The target was a homeodomain phBC6A51-type domain-containing protein from Bacillaceae, possibly one domain of it.

Target sequence: MMTNKDYQEIVEKKYGKPLKEIMYELCVIRDVVPWEGASELGVPKSTFLSWRNKFRFGPVQRKADFARQMRDNTINKYKQELEDIDFERDFIYKDEKTIRGFKEIMERLLELEKYKRTLLDDDDTSSDILITMKIAAIEQTLNYLMEYEQGKLHEEFNRERERIHYGRK

Starting minibinder: SNNLEQDMKIFSIEFLIELAEAESFEEGLEKLKEMSKDLKAKHPDQKFQMLLNAHIFLFLEIVFLYFGEPLDEEEMTKFFDEIDN

The two are predicted to dock like this:
Amino acid sequence: MMTNKDYQEIVEKKYGKPLKEIMYELCVIRDVVPWEGASELGVPKSTFLSWRNKFRFGPVQRKADFARQMRDNTINKYKQELEDIDFERDFIYKDEKTIRGFKEIMERLLELEKYKRTLLDDDDTSSDILITMKIAAIEQTLNYLMEYEQGKLHEEFNRERERIHYGRK
Amino acid sequence: SNNLEQDMKIFSIEFLIELAEAESFEEGLEKLKEMSKDLKAKHPDQKFQMLLNAHIFLFLEIVFLYFGEPLDEEEMTKFFDEIDN
Repeated sequence: MMTNKDYQEIVEKKYGKPLKEIMYELCVIRDVVPWEGASELGVPKSTFLSWRNKFRFGPVQRKADFARQMRDNTINKYKQELEDIDFERDFIYKDEKTIRGFKEIMERLLELEKYKRTLLDDDDTSSDILITMKIAAIEQTLNYLMEYEQGKLHEEFNRERERIHYGRK
Repeated sequence: SNNLEQDMKIFSIEFLIELAEAESFEEGLEKLKEMSKDLKAKHPDQKFQMLLNAHIFLFLEIVFLYFGEPLDEEEMTKFFDEIDN
């Protein structure tokens, strides 16, 4: 009776390379279904699935691992950005009732949300989605403020306010 | 929708201008409710609601911070219950 270890020795000898490389070619590059891969290698389907799961080369596992890598890269970027930030520092412009006051408030919220994201448990997907959407909203609004400061929105906005104002009659 | 990003841009700038003129937390909060209801009514598709709510939640937190009010999860929940009805 042959074991999975016995099958591995036969397959590696036949193809002249490590099992992981053989399985990568089948599962990731060629994206074969389990019965095709097992048939090609001359192994039981259960043996093929065991190896695919061991290496995490199944399509669901590959998508999950990629998403995790993207998340980890972003979180490491945030940790570097936040390294020297004093979250308790005073506001300078907050009370000016100006664009730079609102910018300061939003920039502080952005720092805080990024920090919160770095503290999440790996499996708290719902919190990660909500924090990510909030980060995106802050970044998008800061971009709107930049466009406003550059004068891109002043003419459009002023015309719209004048239209609404006279439309009240 | 074609106009969602433009409407969110106008909403964001217009609300901050209104907030700068508001005399109280209650006035700022009521203005945000009014504008948020209008924005959500214009974009009723369920696929936009998480994005709209994320932006509105940001402005709700700004109202609290702008007036120096402590963040209050119960009041924020009531806010969203009202704008969704």

All structures and binding outcomes here were computed predictions, and none came from an assay.

Round 1 combined S12F and L65Y. Assessed the variant; predicted verdict, strongly detrimental. Binder S12, in helix 1, had rested against target Y144, and binder L65, in helix 3, against target I105 and L109. The variant had no reliable bound structure. Either aromatic ring may have crowded its site, but the pairing left the blame unassigned.

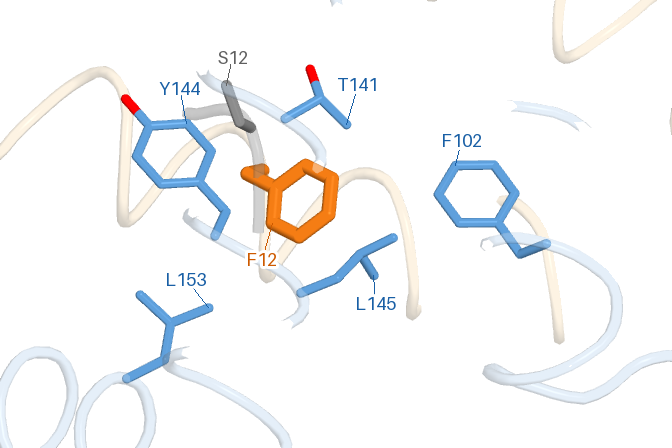
S12F near target F102, T141, Y144 and L145, with the old side chain gray, the new one orange and target residues blue. The close-ups each come from a single predicted structure, whose polar contacts are dashed; a bond that most other predictions lack is treated as absent in the text.

Round 2 tried K9I. Its predicted affinity, set against the baseline, came out far behind. Binder K9, in helix 1, had lain against target Y144 and L153 and formed a salt bridge with E147. Isoleucine kept a hydrocarbon surface but gave up both reach and charge, which probably explained why no convincing complex emerged.

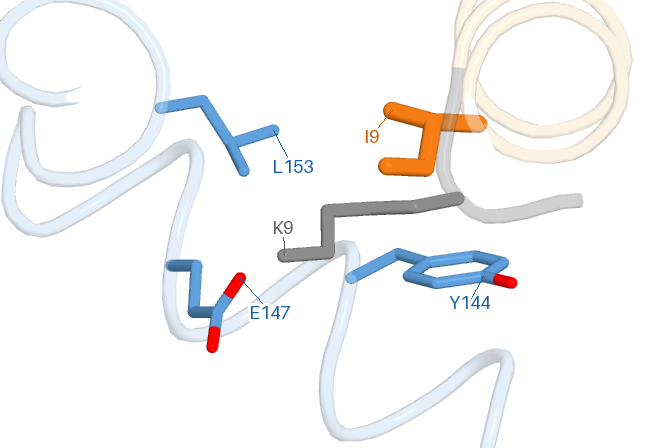
K9I beside target Y144, E147 and L153.

Round 3 paired I17G with A54S. For modelled binding to the target, the pair was highly detrimental. Binder I17, in helix 1, had only grazed target Y148, while binder A54, in helix 3, had sat against target M133. The variant could not be placed with confidence. Glycine tends to loosen a helix, and serine brought a hydroxyl to a nonpolar contact, so either could have been responsible.

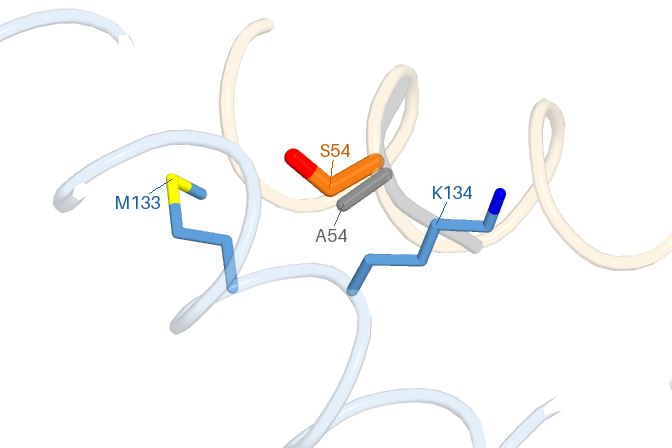
A54S beside target M133 and K134.

Round 4 tested L58M. The predicted verdict was a large loss, with no dependable binding mode. Binder L58, in helix 3, had fitted against target A137 and I138. Methionine is also hydrophobic, but longer, unbranched and more flexible, which suggested that this site depended on shape as well as on a nonpolar side chain.

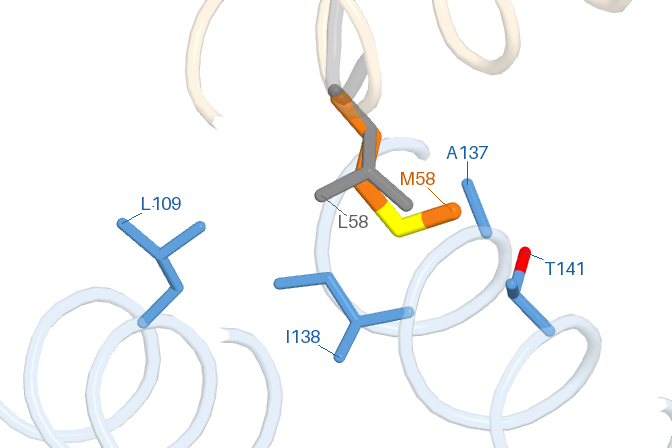
L58M among target L109, A137, I138 and T141.

Round 5 combined K9F and L16Y, both in helix 1. Computed affinity fell far behind the baseline, and the placement became uncertain. Binder position 9 again lost its charge partnership with target E147. Binder L16 had nestled among target F102, M106 and L145, where a bulkier ring with a hydroxyl might have fitted poorly. The two effects could not be separated.

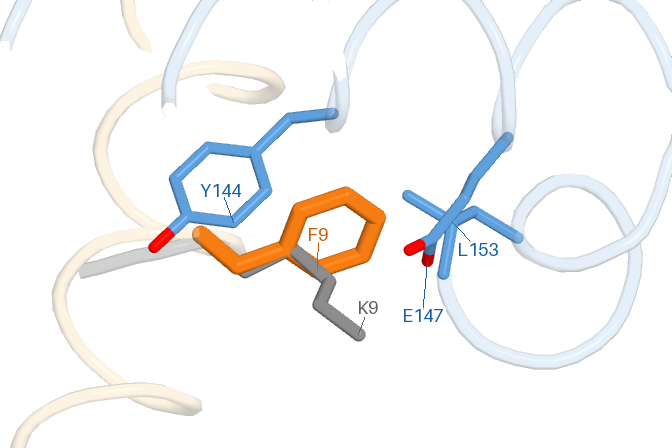
K9F beside target Y144, E147 and L153.

Round 6 paired I17L with F57M. For predicted binding, the pair was beneficial. In binder helix 1, L17 made firm contact with target Y148, which isoleucine had merely brushed. In binder helix 3, F57 had leaned on target K134, whereas M57 kept no consistent contact. Leucine's different branching and greater helix propensity offered a plausible explanation, but neither change was tested alone. Both entered the baseline.

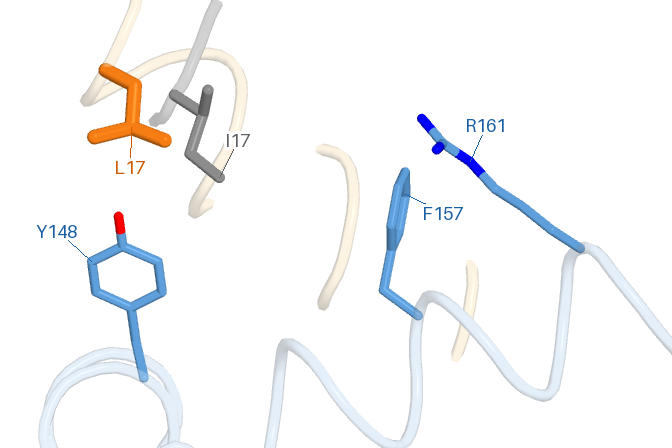
I17L near target Y148, F157 and R161.

Round 7 tried L16R. Assessed the variant; predicted verdict, severely detrimental. In the baseline, binder L16 lay against target F102 and L145. Arginine would have pushed a charge into that oily patch, a likely reason that no trustworthy complex was found. Like the earlier tyrosine, it was larger and more polar than leucine.

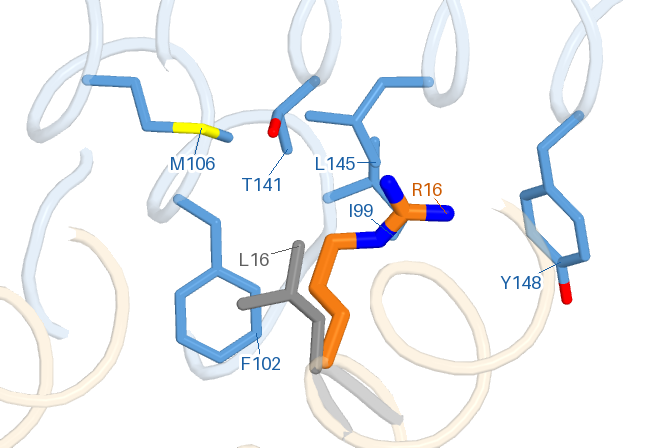
L16R among target I99, F102, M106, L145 and Y148.

Round 8 tested S12E. Its modelled affinity came out well behind the baseline, with no settled position on the target. Binder S12 had held a very small side chain against target Y144. Glutamate added length and a charge that is costly to bury. Together with the S12F variant, this hinted at limited room.

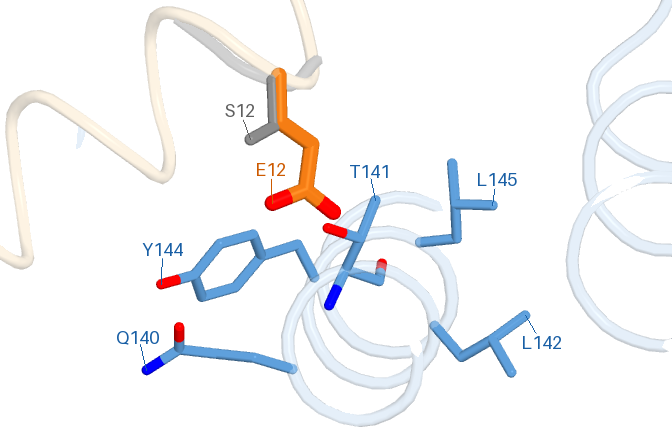
S12E near target Q140, T141, Y144 and L145.

Round 9 tried A20W. For computed binding, the change was strongly detrimental. Binder A20, late in helix 1, had touched target F102 with only a methyl group. The tryptophan variant gave no credible bound arrangement, presumably because so large a ring prevented the helix from approaching closely.

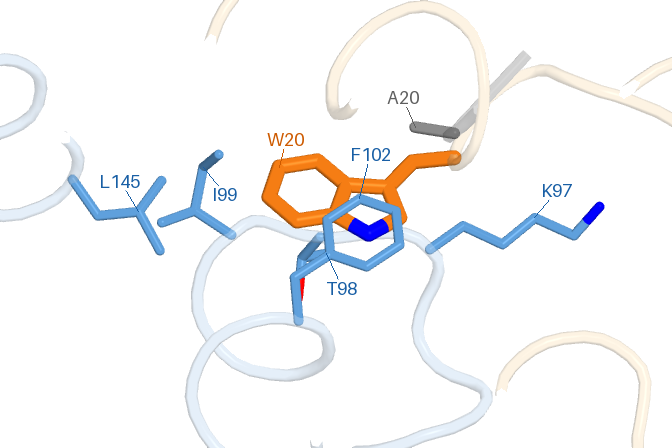
A20W near target K97, T98, I99 and F102.

Round 10 tested H55R. The predicted verdict was beneficial, and R55 joined the baseline. Binder H55, in helix 3, had contacted target A137 and hydrogen-bonded to Q140, and arginine did the same. Its longer reach and extra hydrogen-bond donors may have suited this partly polar spot, but the unchanged contacts did not explain the gain.

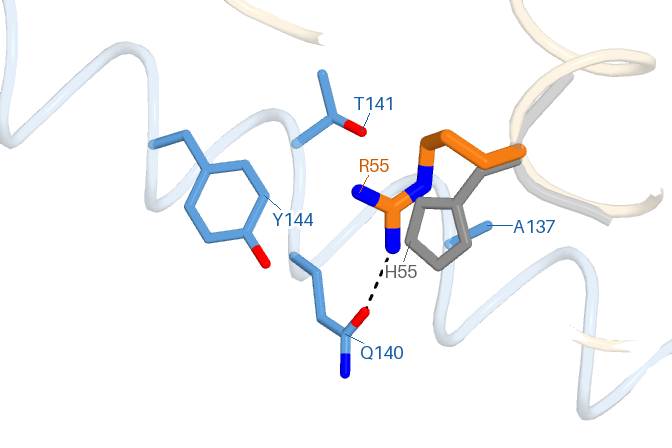
H55R beside target A137, Q140, T141 and Y144.

Round 11 tried Y66A. Predicted affinity dropped far below the baseline. Binder Y66, in helix 3, had spread its ring across target K97, F102 and I105. Alanine could cover little of that surface, and the lost packing probably accounted for the absence of a reliable complex.

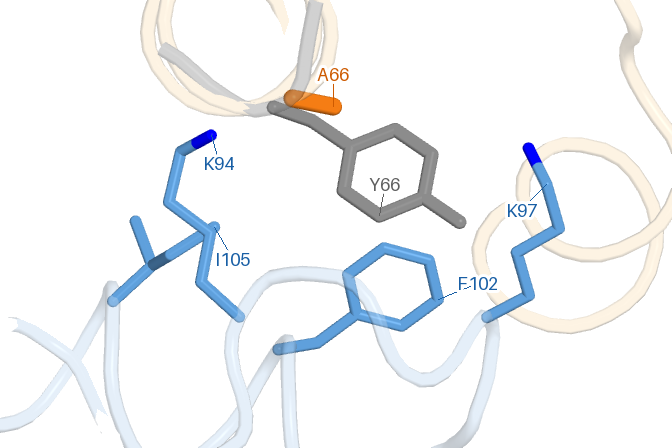
Y66A among target K94, K97, F102 and I105.

Round 12 tested L17N. For modelled binding, it was very detrimental, leaving the binder without a well-defined placement. Binder L17 had rested on the ring of target Y148. Asparagine is similar in size but polar and less comfortable in a helix. As with the glycine variant, the result pointed to a need for a hydrophobic, helix-friendly residue.

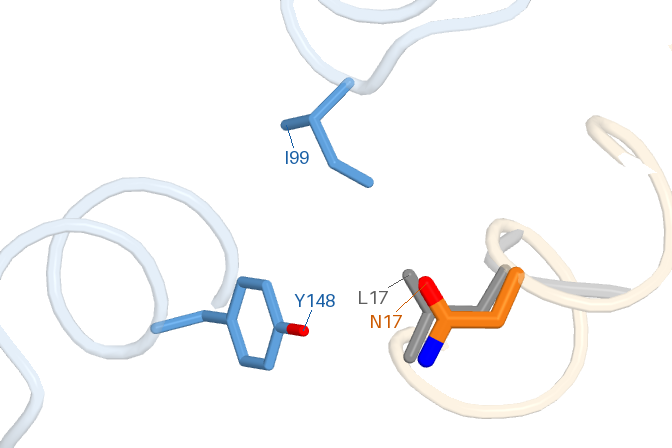
L17N beside target I99 and Y148.

Round 13 tried K9H. Assessed the variant; predicted verdict, heavily detrimental. Binder K9 had still been lying along target Y144 and pairing with E147. Histidine is shorter and mostly uncharged at neutral pH, and it yielded no convincing complex. Isoleucine, phenylalanine and histidine all lacked lysine's long, positively charged arm, the likeliest common cause.

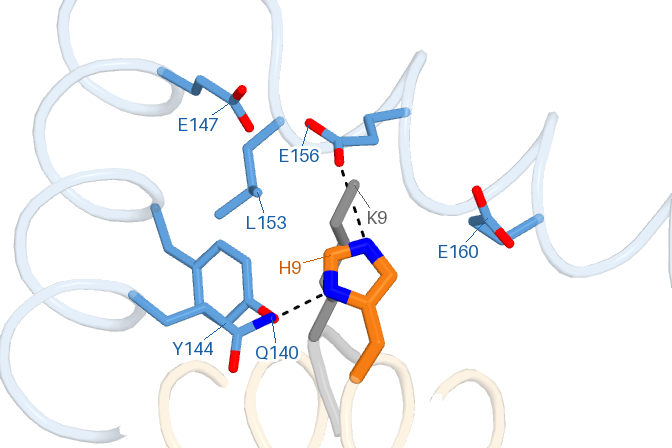
K9H near target Y144, E147 and L153.

Round 14 tested Q6R. Its computed affinity came out ahead of the baseline. Binder Q6, early in helix 1, had hardly reached target E160, whereas arginine lay against it and formed a salt bridge. Binder E5 also gained a hydrogen bond to target Q140. These additions apparently outweighed any repulsion from nearby target R163, and R6 was carried forward.

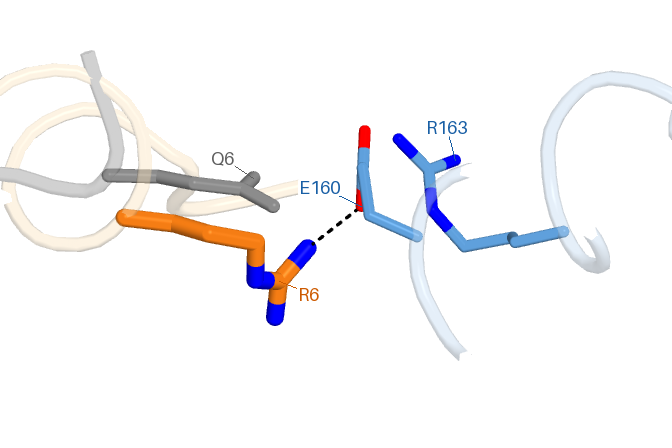
Q6R beside target E160 and R163.

Round 15 tried I13H. For predicted binding, the change was sharply detrimental. Binder I13, in the middle of helix 1, had been seated among target Y144, L145 and Y148. No dependable structure emerged with histidine, whose flat, polar ring was probably a poor substitute in this hydrophobic cluster.

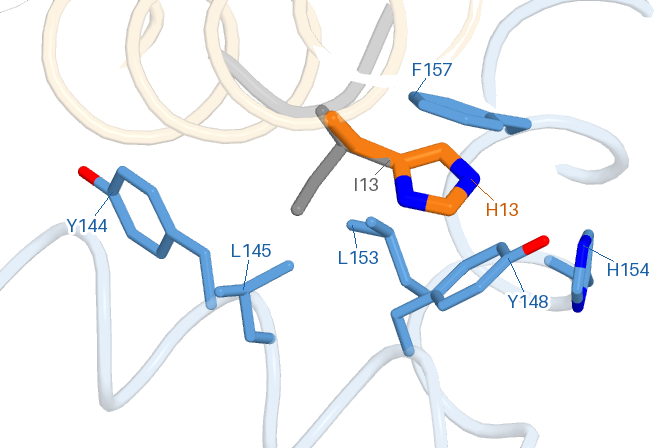
I13H among target Y144, L145, Y148 and L153.

Round 16 paired S12T with L51I. The predicted verdict was a large setback. Binder T12 still met target Y144, while binder position 51, in helix 3, lost its faint contact with target M133. Elsewhere, binder L16 and L65 picked up target M106 and L109, respectively. However, binder L17 left target Y148, binder E5 lost its hydrogen bond to target Q140, and binder L19 lost a backbone hydrogen bond to target K97. Both new residues branch close to the backbone and may have shifted the helices, though neither change was isolated.

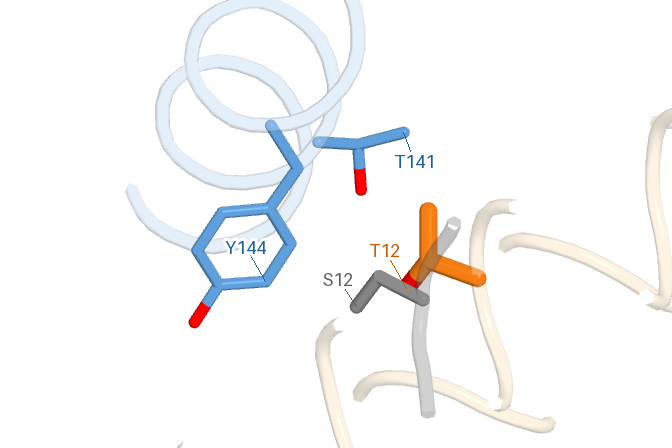
S12T beside target T141 and Y144.

The best design was the baseline from round 14, carrying Q6R, I17L, H55R and F57M. It was predicted to bind far better than the start, with a confidently modelled interface.

Final sequence: SNNLERDMKIFSIEFLLELAEAESFEEGLEKLKEMSKDLKAKHPDQKFQMLLNARIMLFLEIVFLYFGEPLDEEEMTKFFDEIDN

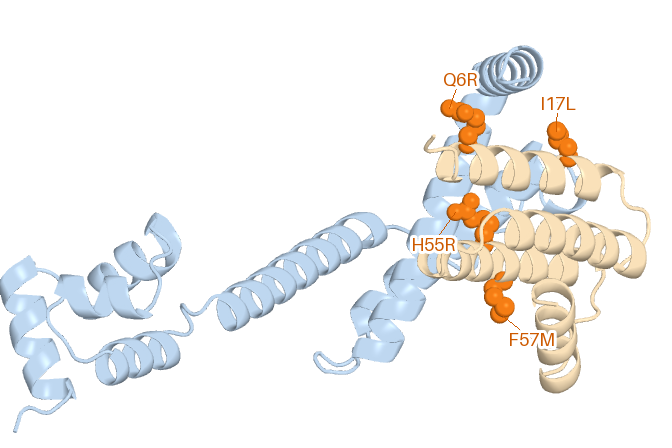
The final complex, with the target pale blue, the binder pale orange and the side chains that differ from the start as orange spheres.

Overall, the predictions favored a closely fitted hydrophobic face built from binder helices 1 and 3. In helix 1, that meant aliphatic I13, L16 and L17 against target F102, Y144, L145 and Y148, with small residues at binder positions 12 and 20. In helix 3, it meant leucine at 58 against target M106, A137 and I138, and a broad ring at 66 over target K97, F102 and I105. Binder A54, F59 and I62 added nonpolar contacts but were never varied alone.

Around that face, the predictions favored long, basic side chains: binder K9 for target E147, binder R6 for target E160, and binder R55, which hydrogen-bonded to target Q140 and T141 in the final model. They argued against removing the charge at binder position 9, enlarging 12 or 20, putting polar groups at 13, 16 or 17, trimming 66, or assuming that methionine could stand in for leucine at 58.